The starting design is a 122-residue nanobody, and it has no settled place on its target, the co-chaperone DjlA N-terminal domain-containing protein from Magnetospirillum. Nothing here is measured: the structures are modelled, and every effect on binding is a computed judgement of the predicted interface.

Target: MTPTDLTFDQCKAIAIFAFHMMVADHKAVQAEVRRVDWLEKQLGVEGKIAPAEYFAEPDIALFPDSRSRVALLAELYQVALADGYEHPDEHALLKRLIKAFLLPSITMSALNDWAHRPADSRPPLFEAVPLH

Starting nanobody: EVQLQASGGGLVQAGGSLRLSCAASGSIFRILVAAWYRQSPGKERELVAKSTFGSTDYADSVKGRFTISNDAAKNTVDLQMNSLKPEDTAVYYCNALLFNIRGGQKILPDVWGQGTQVTVSS

Modelled complex:
Amino acid sequence: MTPTDLTFDQCKAIAIFAFHMMVADHKAVQAEVRRVDWLEKQLGVEGKIAPAEYFAEPDIALFPDSRSRVALLAELYQVALADGYEHPDEHALLKRLIKAFLLPSITMSALNDWAHRPADSRPPLFEAVPLH
Amino acid sequence: EVQLQASGGGLVQAGGSLRLSCAASGSIFRILVAAWYRQSPGKERELVAKSTFGSTDYADSVKGRFTISNDAAKNTVDLQMNSLKPEDTAVYYCNALLFNIRGGQKILPDVWGQGTQVTVSS
Repeated sequence: MTPTDLTFDQCKAIAIFAFHMMVADHKAVQAEVRRVDWLEKQLGVEGKIAPAEYFAEPDIALFPDSRSRVALLAELYQVALADGYEHPDEHALLKRLIKAFLLPSITMSALNDWAHRPADSRPPLFEAVPLH
Repeated sequence: EVQLQASGGGLVQAGGSLRLSCAASGSIFRILVAAWYRQSPGKERELVAKSTFGSTDYADSVKGRFTISNDAAKNTVDLQMNSLKPEDTAVYYCNALLFNIRGGQKILPDVWGQGTQVTVSS
């Protein structure tokens, strides 16, 4: 489901970050490729990302507020967990983003708990994750 | 049909240099992530160097002597091997994740090149 308060450019950036996470371990398989393709479809950006845009990490300035930062991290946490990371904050890309975003520890703890719930039992993201 | 073409192997004296090159054929595929592996007789294939979005990583045994580089304009990934030692003797393989710039199946994971023999004599 595409978050309704994200811009098109933010949705593209989320998909590109997920793509970078998938390729970082150099073990891309068809299932991982399909997962990124599925995410692009869910974000409404399938076929909308120019090839050159995949070759650079997106500018984190596209995520200026706590809400957009949590939305990005929530998507990437889900990707990391699906790729087999037990602790998503150990992924190098996520570690850099978390350090750069400086979100409150209560926010990050709630996000981690939310992401570890089975997908069919998660409450809405912003009901579960405080921004302050 | 996409293939990786590895070249540049050969016989060289210890202390010498070689430059291996790996090219993706076809105008619609670009090398996105690339690695060089090597395999000596009777041993498992081992990672030598990899390049991911400008980040590079090397096996400890080659650090400071080997350099991996991507050339997006030529659609190649090269391995510059300096100060070669007899223990560097192996068949070298390139491996890449390719991006389809036309669309369709966007990513071709785990594409391999043919091996190229590197032999370093004493």

Numbering runs sequentially along each chain, without an antibody scheme. Every change is made in the nanobody, always on the best design so far.

What happens when the first round combines T52R in CDR2 with L97T, F99H and K106R in CDR3? With the nanobody unplaced, none of the old residues has a known partner. The variant ranks worse and is dropped. It still finds no reliable position, so contacts cannot explain the result.

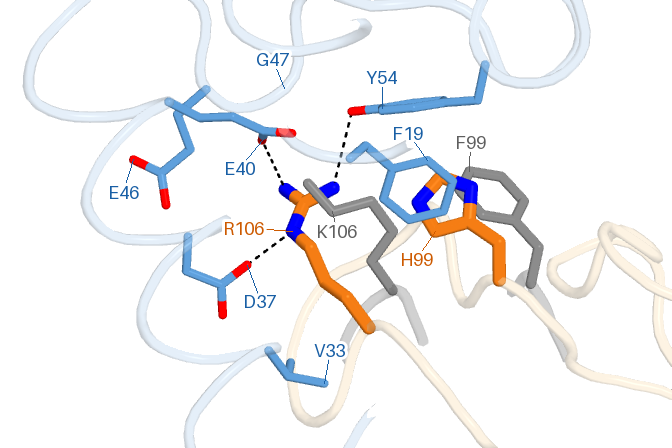
K106R and F99H are shown with target F19, V33, D37, E40 and Y54, with old side chains gray, new ones orange and target residues blue. Throughout, dashed lines are the polar contacts of just the one model drawn; a bond that most other predictions lack is treated as absent in the text.

What about T52A alone, which trims a CDR2 threonine with no established contacts down to alanine? Predicted binding is essentially unchanged. The placement stays uncertain, and the starting design is kept.

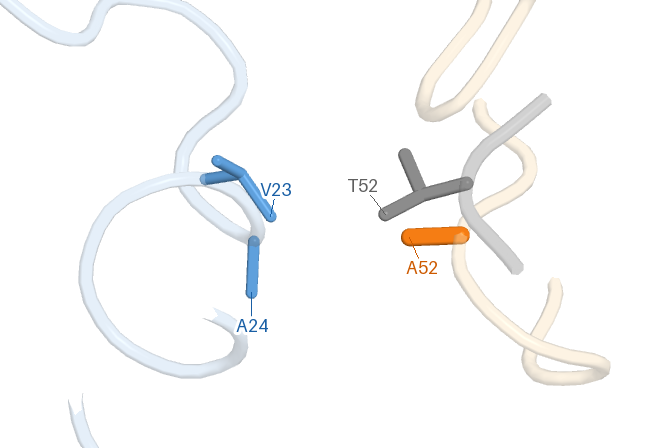
T52A is shown with target V23 and A24.

Does L97I make a difference? This CDR3 leucine has no dependable partner, and isoleucine moves its branch closer to the backbone. The two designs rank about level, so the change is set aside. Neither docks convincingly enough to reveal a shape preference.

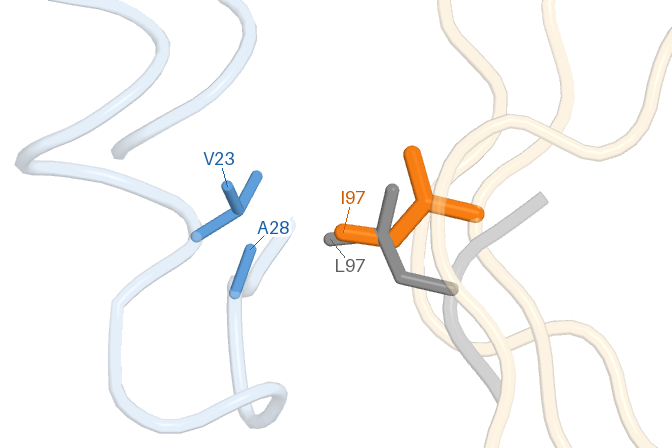
L97I is shown with target V23 and A28.

How does D110N fare, removing a negative charge from a CDR3 residue whose neighbours on the target are unknown? Predicted affinity hardly moves. The nanobody remains unplaced, and the aspartate stays.

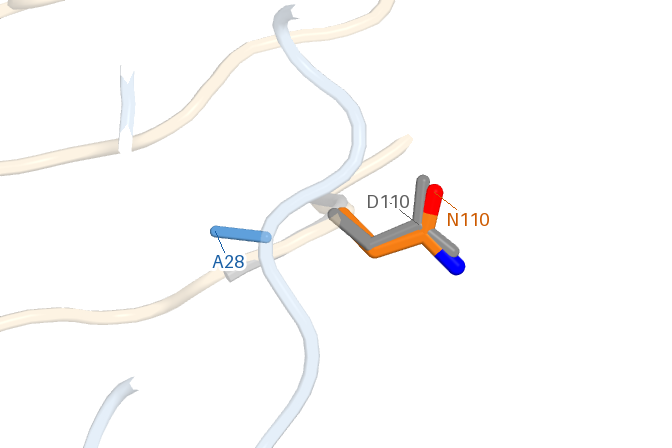
D110N is shown with target A28.

What follows from R30K and I31R in CDR1, together with F99A in CDR3? Again, the old side chains have no trustworthy contacts. The result is a predicted loss, and the starting design stands. Two hydrophobic side chains are gone, which might matter, but there is no stable arrangement in which to check.

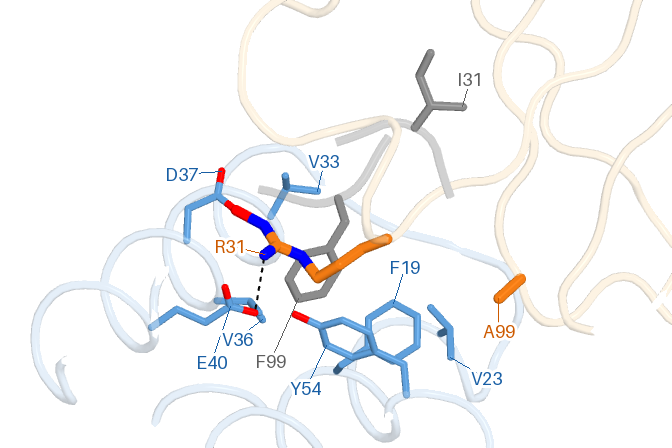
F99A and I31R are shown with target F19, V23, D37, E40 and Y54, with the old binder overlaid on the new pose.

What does F53V do, replacing a CDR2 aromatic ring of uncertain position with a compact, branched side chain? The nanobody is predicted to bind far more tightly, and this becomes the best design so far. It now has a well-defined position, with V53 nestled against target H20, A56 and E57. A plausible reading is that valine fits a spot too cramped for phenylalanine, letting the other loops settle onto the surface.

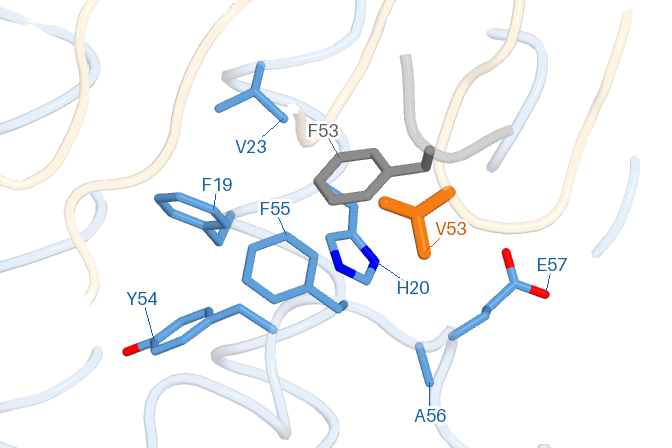
F53V is shown with target F19, H20, V23, Y54, F55, A56 and E57.

What if that position becomes smaller and polar, with V53S? The valine being replaced rests against target H20, A56 and E57. Predicted affinity decreases sharply, the defined placement disappears, and valine is kept. Smallness alone seems insufficient: the spot probably needs some nonpolar bulk, more than serine offers and less than phenylalanine brings.

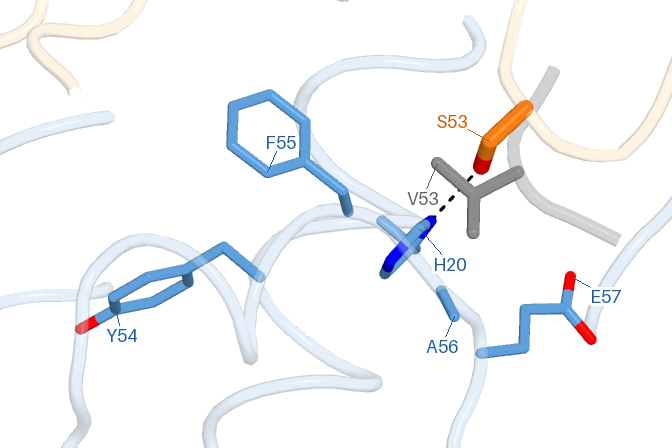
V53S is shown with target H20, Y54, F55, A56 and E57.

What comes of reversing a CDR3 charge with D110K? The nanobody's D110 lies against target K27 and shares a backbone-to-backbone hydrogen bond with target H26. This variant is expected to be a much weaker binder and is discarded. It no longer docks reliably, perhaps because the new lysine brings a positive charge close to that of K27.

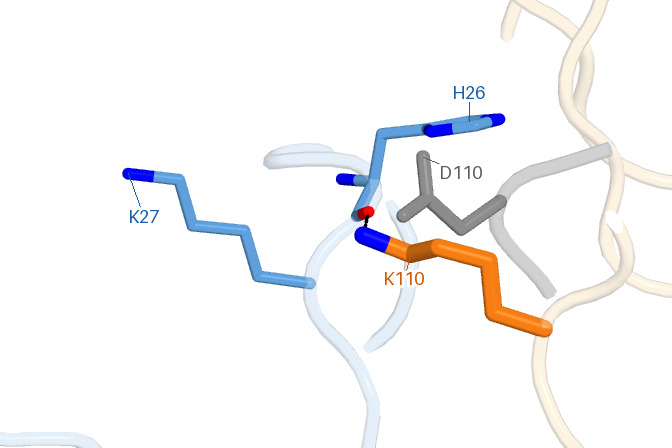
D110K is shown with target H26 and K27.

How do L32V and V33Y in CDR1 work out alongside F99P in CDR3? The nanobody's L32 touches target F19 and F55, its V33 meets V23 and H26, and its F99 sits among F19, P51, Y54 and F55. The combination ranks far worse, loses its placement and is not kept. Shortening the leucine, enlarging the valine or swapping the ring for a backbone-constraining proline could each disturb the packing, and this round cannot separate them.

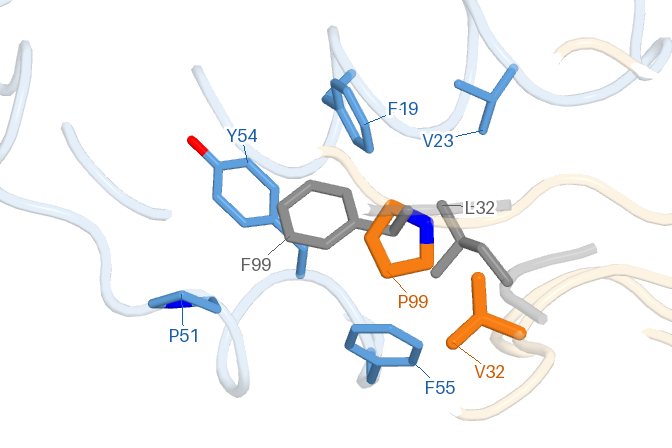
F99P and L32V are shown with target F19, V23, P51, Y54 and F55, with the variant overlaid on the earlier design's pose.

What about one change in each loop: V33T, T52N and K106L? Beforehand, the nanobody's V33 contacts target V23 and H26, T52 leans on A24, and K106 lies against F19 while forming salt bridges with D37 and E40. The outcome is a large predicted gain, and all three changes carry forward.

The nanobody shifts on the surface. T33 hydrogen-bonds to target H26, and N52 to the backbone of A24. L106 gives up the salt bridges but touches F19, V36, D37 and Y54, with a backbone hydrogen bond to D37. Elsewhere, the nanobody's L32, A35 and L97 pick up target V23, H26 and A28 respectively, while its A34 loses a backbone hydrogen bond to H26 and V53 leaves A56 and E57. Threonine keeps valine's shape while adding a hydroxyl, which may suit a histidine neighbour, though the credit belongs to the set.

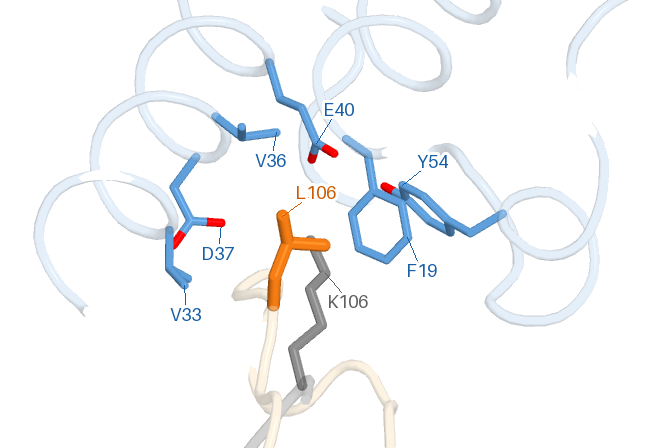
K106L is shown with target F19, V33, V36, D37, E40 and Y54.

Where do R30K, L32I, L106K and P109K lead? In CDR1, R30 touches target F55, and L32 touches F19, V23 and F55. In CDR3, L106 holds the contacts just described, while P109 has no consistent partner. Predicted affinity increases, making this the best design so far.

K30 stays against target F55, I32 keeps F19 and F55, and K109 finds no lasting contact. K106 lies along target F19, V33 and Y54 and restores the salt bridges with D37 and E40. The nanobody's T33 gains V23 and V53 regains A56 and E57, while the A35 contact with H26, the N52 hydrogen bond and the F99 contact with P51 are lost. Lysine plausibly suits position 106 because its hydrocarbon stem can cover aromatic rings while its tip reaches the acids. Still, leucine there was also part of an improvement, and neither change was isolated.

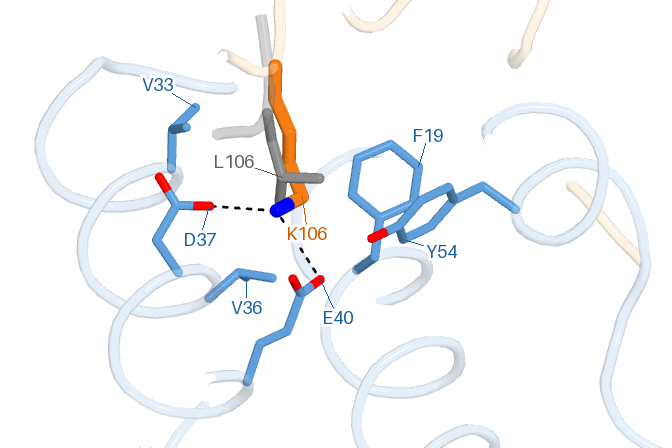
L106K is shown with target F19, V33, V36, D37, E40 and Y54.

What is the effect of I32L, V53F and F99K together? The nanobody's I32 contacts target F19 and F55, V53 contacts H20, A56 and E57, and F99 contacts F19, Y54 and F55. The variant is predicted to bind far more weakly and is dropped. Its placement becomes unreliable. Leucine at 32 has appeared in well-docked designs, so the likelier causes are the return of bulk at 53 and a charge replacing the ring at 99.

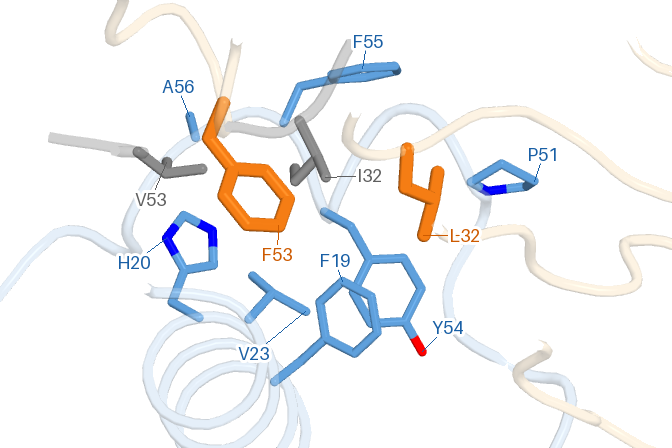
V53F and I32L are shown with target F19, H20, V23, P51, Y54, F55 and A56.

What does a large aromatic do in CDR2, with S55W? The existing serine only grazes target R96. The ranking stays about the same, and serine is retained. Tryptophan does spread across target A24, A92, L93 and R96, but the added contact brings no clear predicted benefit, for reasons the contacts do not reveal.

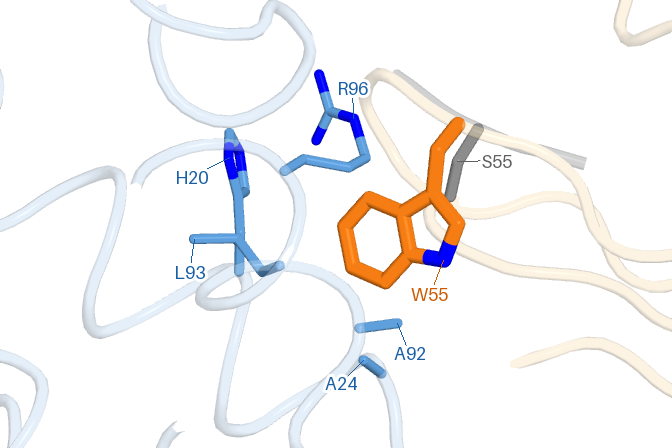
S55W is shown with target H20, A24, A92, L93 and R96.

Does it matter if D110E lengthens the acidic side chain in CDR3? By now D110 only brushes target H26. There is no real change in predicted affinity, so aspartate stays. Glutamate brushes H26 just as lightly, although the nanobody's A34 gains a backbone hydrogen bond to that histidine and K50 comes against it. With the charge preserved, the exact length appears unimportant.

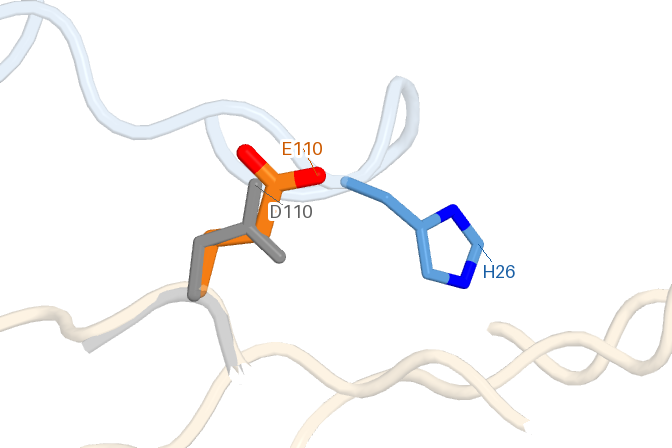
D110E is shown with target H26.

How does the design respond to I31R, N52S, G54R and S55V? The nanobody's N52 rests on target A24, while the others make glancing contacts: I31 with F55, G54 with E57 and R96, and S55 with R96. It is expected to be a weaker binder, and the changes are left behind.

R54 forms a salt bridge with target E57 but also approaches the positive R96. S52 largely lets go of A24, R31 and V55 remain marginal, and the nanobody's L108 loses target V23. Repulsion and looser packing may together outweigh the new ion pair.

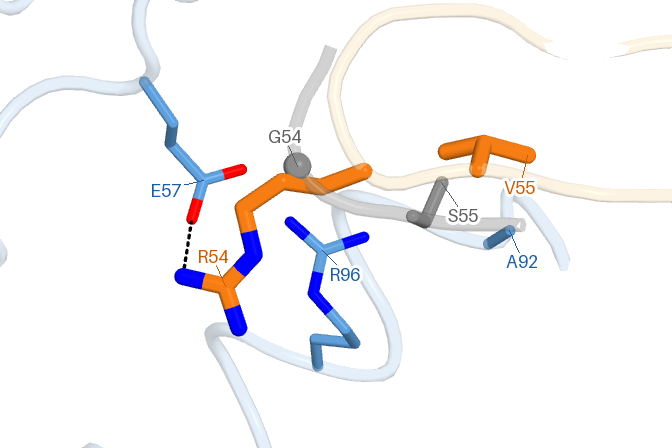
G54R and S55V are shown with target E57, A92 and R96.

What happens with T33D, N52S, G54P and L108T? The nanobody's T33 touches target V23 and hydrogen-bonds to H26, N52 meets A24, G54 skims E57 and R96, and L108 lies against V23. This is a large predicted loss, with no dependable placement left, and the variant is discarded. N52S appeared in the previous round without undoing the docking, so suspicion falls more on the added polarity around V23 or on proline constraining CDR2.

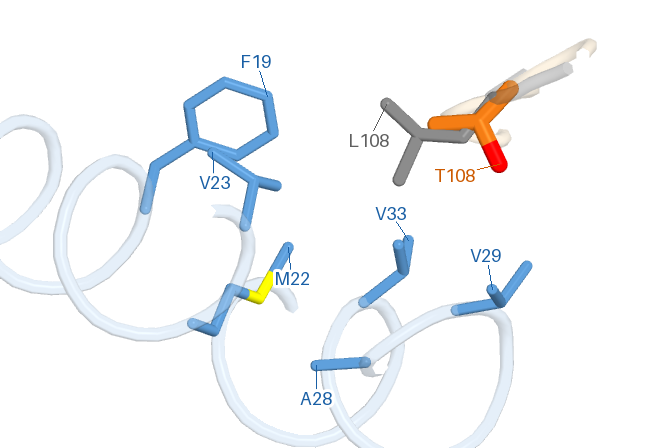
L108T is shown with target F19, M22, V23, A28, V29 and V33.

The best design overall comes from the eleventh round. It carries R30K, L32I, V33T, T52N, F53V and P109K, ranks far better than the start, and has a confidently predicted interface.

Final nanobody: EVQLQASGGGLVQAGGSLRLSCAASGSIFKIITAAWYRQSPGKERELVAKSNVGSTDYADSVKGRFTISNDAAKNTVDLQMNSLKPEDTAVYYCNALLFNIRGGQKILKDVWGQGTQVTVSS

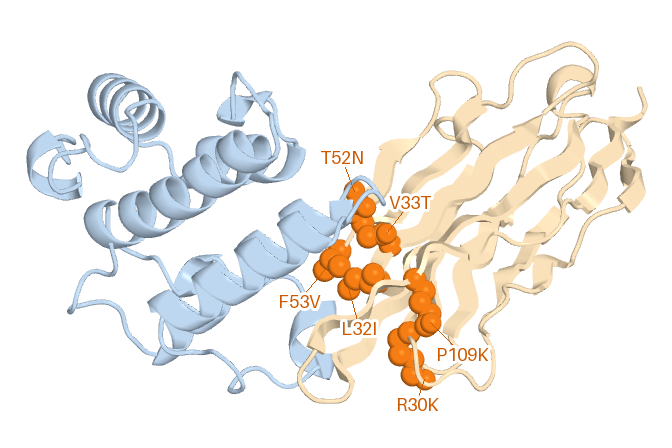
The whole final complex is shown with the target in pale blue, the binder in pale orange and the side chains that differ from the start as orange spheres.

On this target, the predictions favor covering the helical patch of F19, V23, Y54 and F55 with hydrophobic side chains. The nanobody's I32 and F99 meet F19 and F55, L97 and L108 meet V23, and I101 meets P51 and Y54, with K30 also resting on F55. The clearest preference is at nanobody position 53, where compact, nonpolar valine does far better than phenylalanine or serine.

Around that core, the best design supplies polar partners: T33 for target H26, K50 for the backbone of A24, with N52 alongside, and K106 for D37 and E40. Support for these is less direct, since they were either never varied or were introduced alongside other changes.

The predictions argue against lysine at nanobody position 110. More tentatively, they discourage giving up the ring at 99, putting a bulky or charged residue at 33, making 108 polar, or bringing a positive charge near target R96. Extra bulk at nanobody position 55 is tolerated but earns no predicted gain.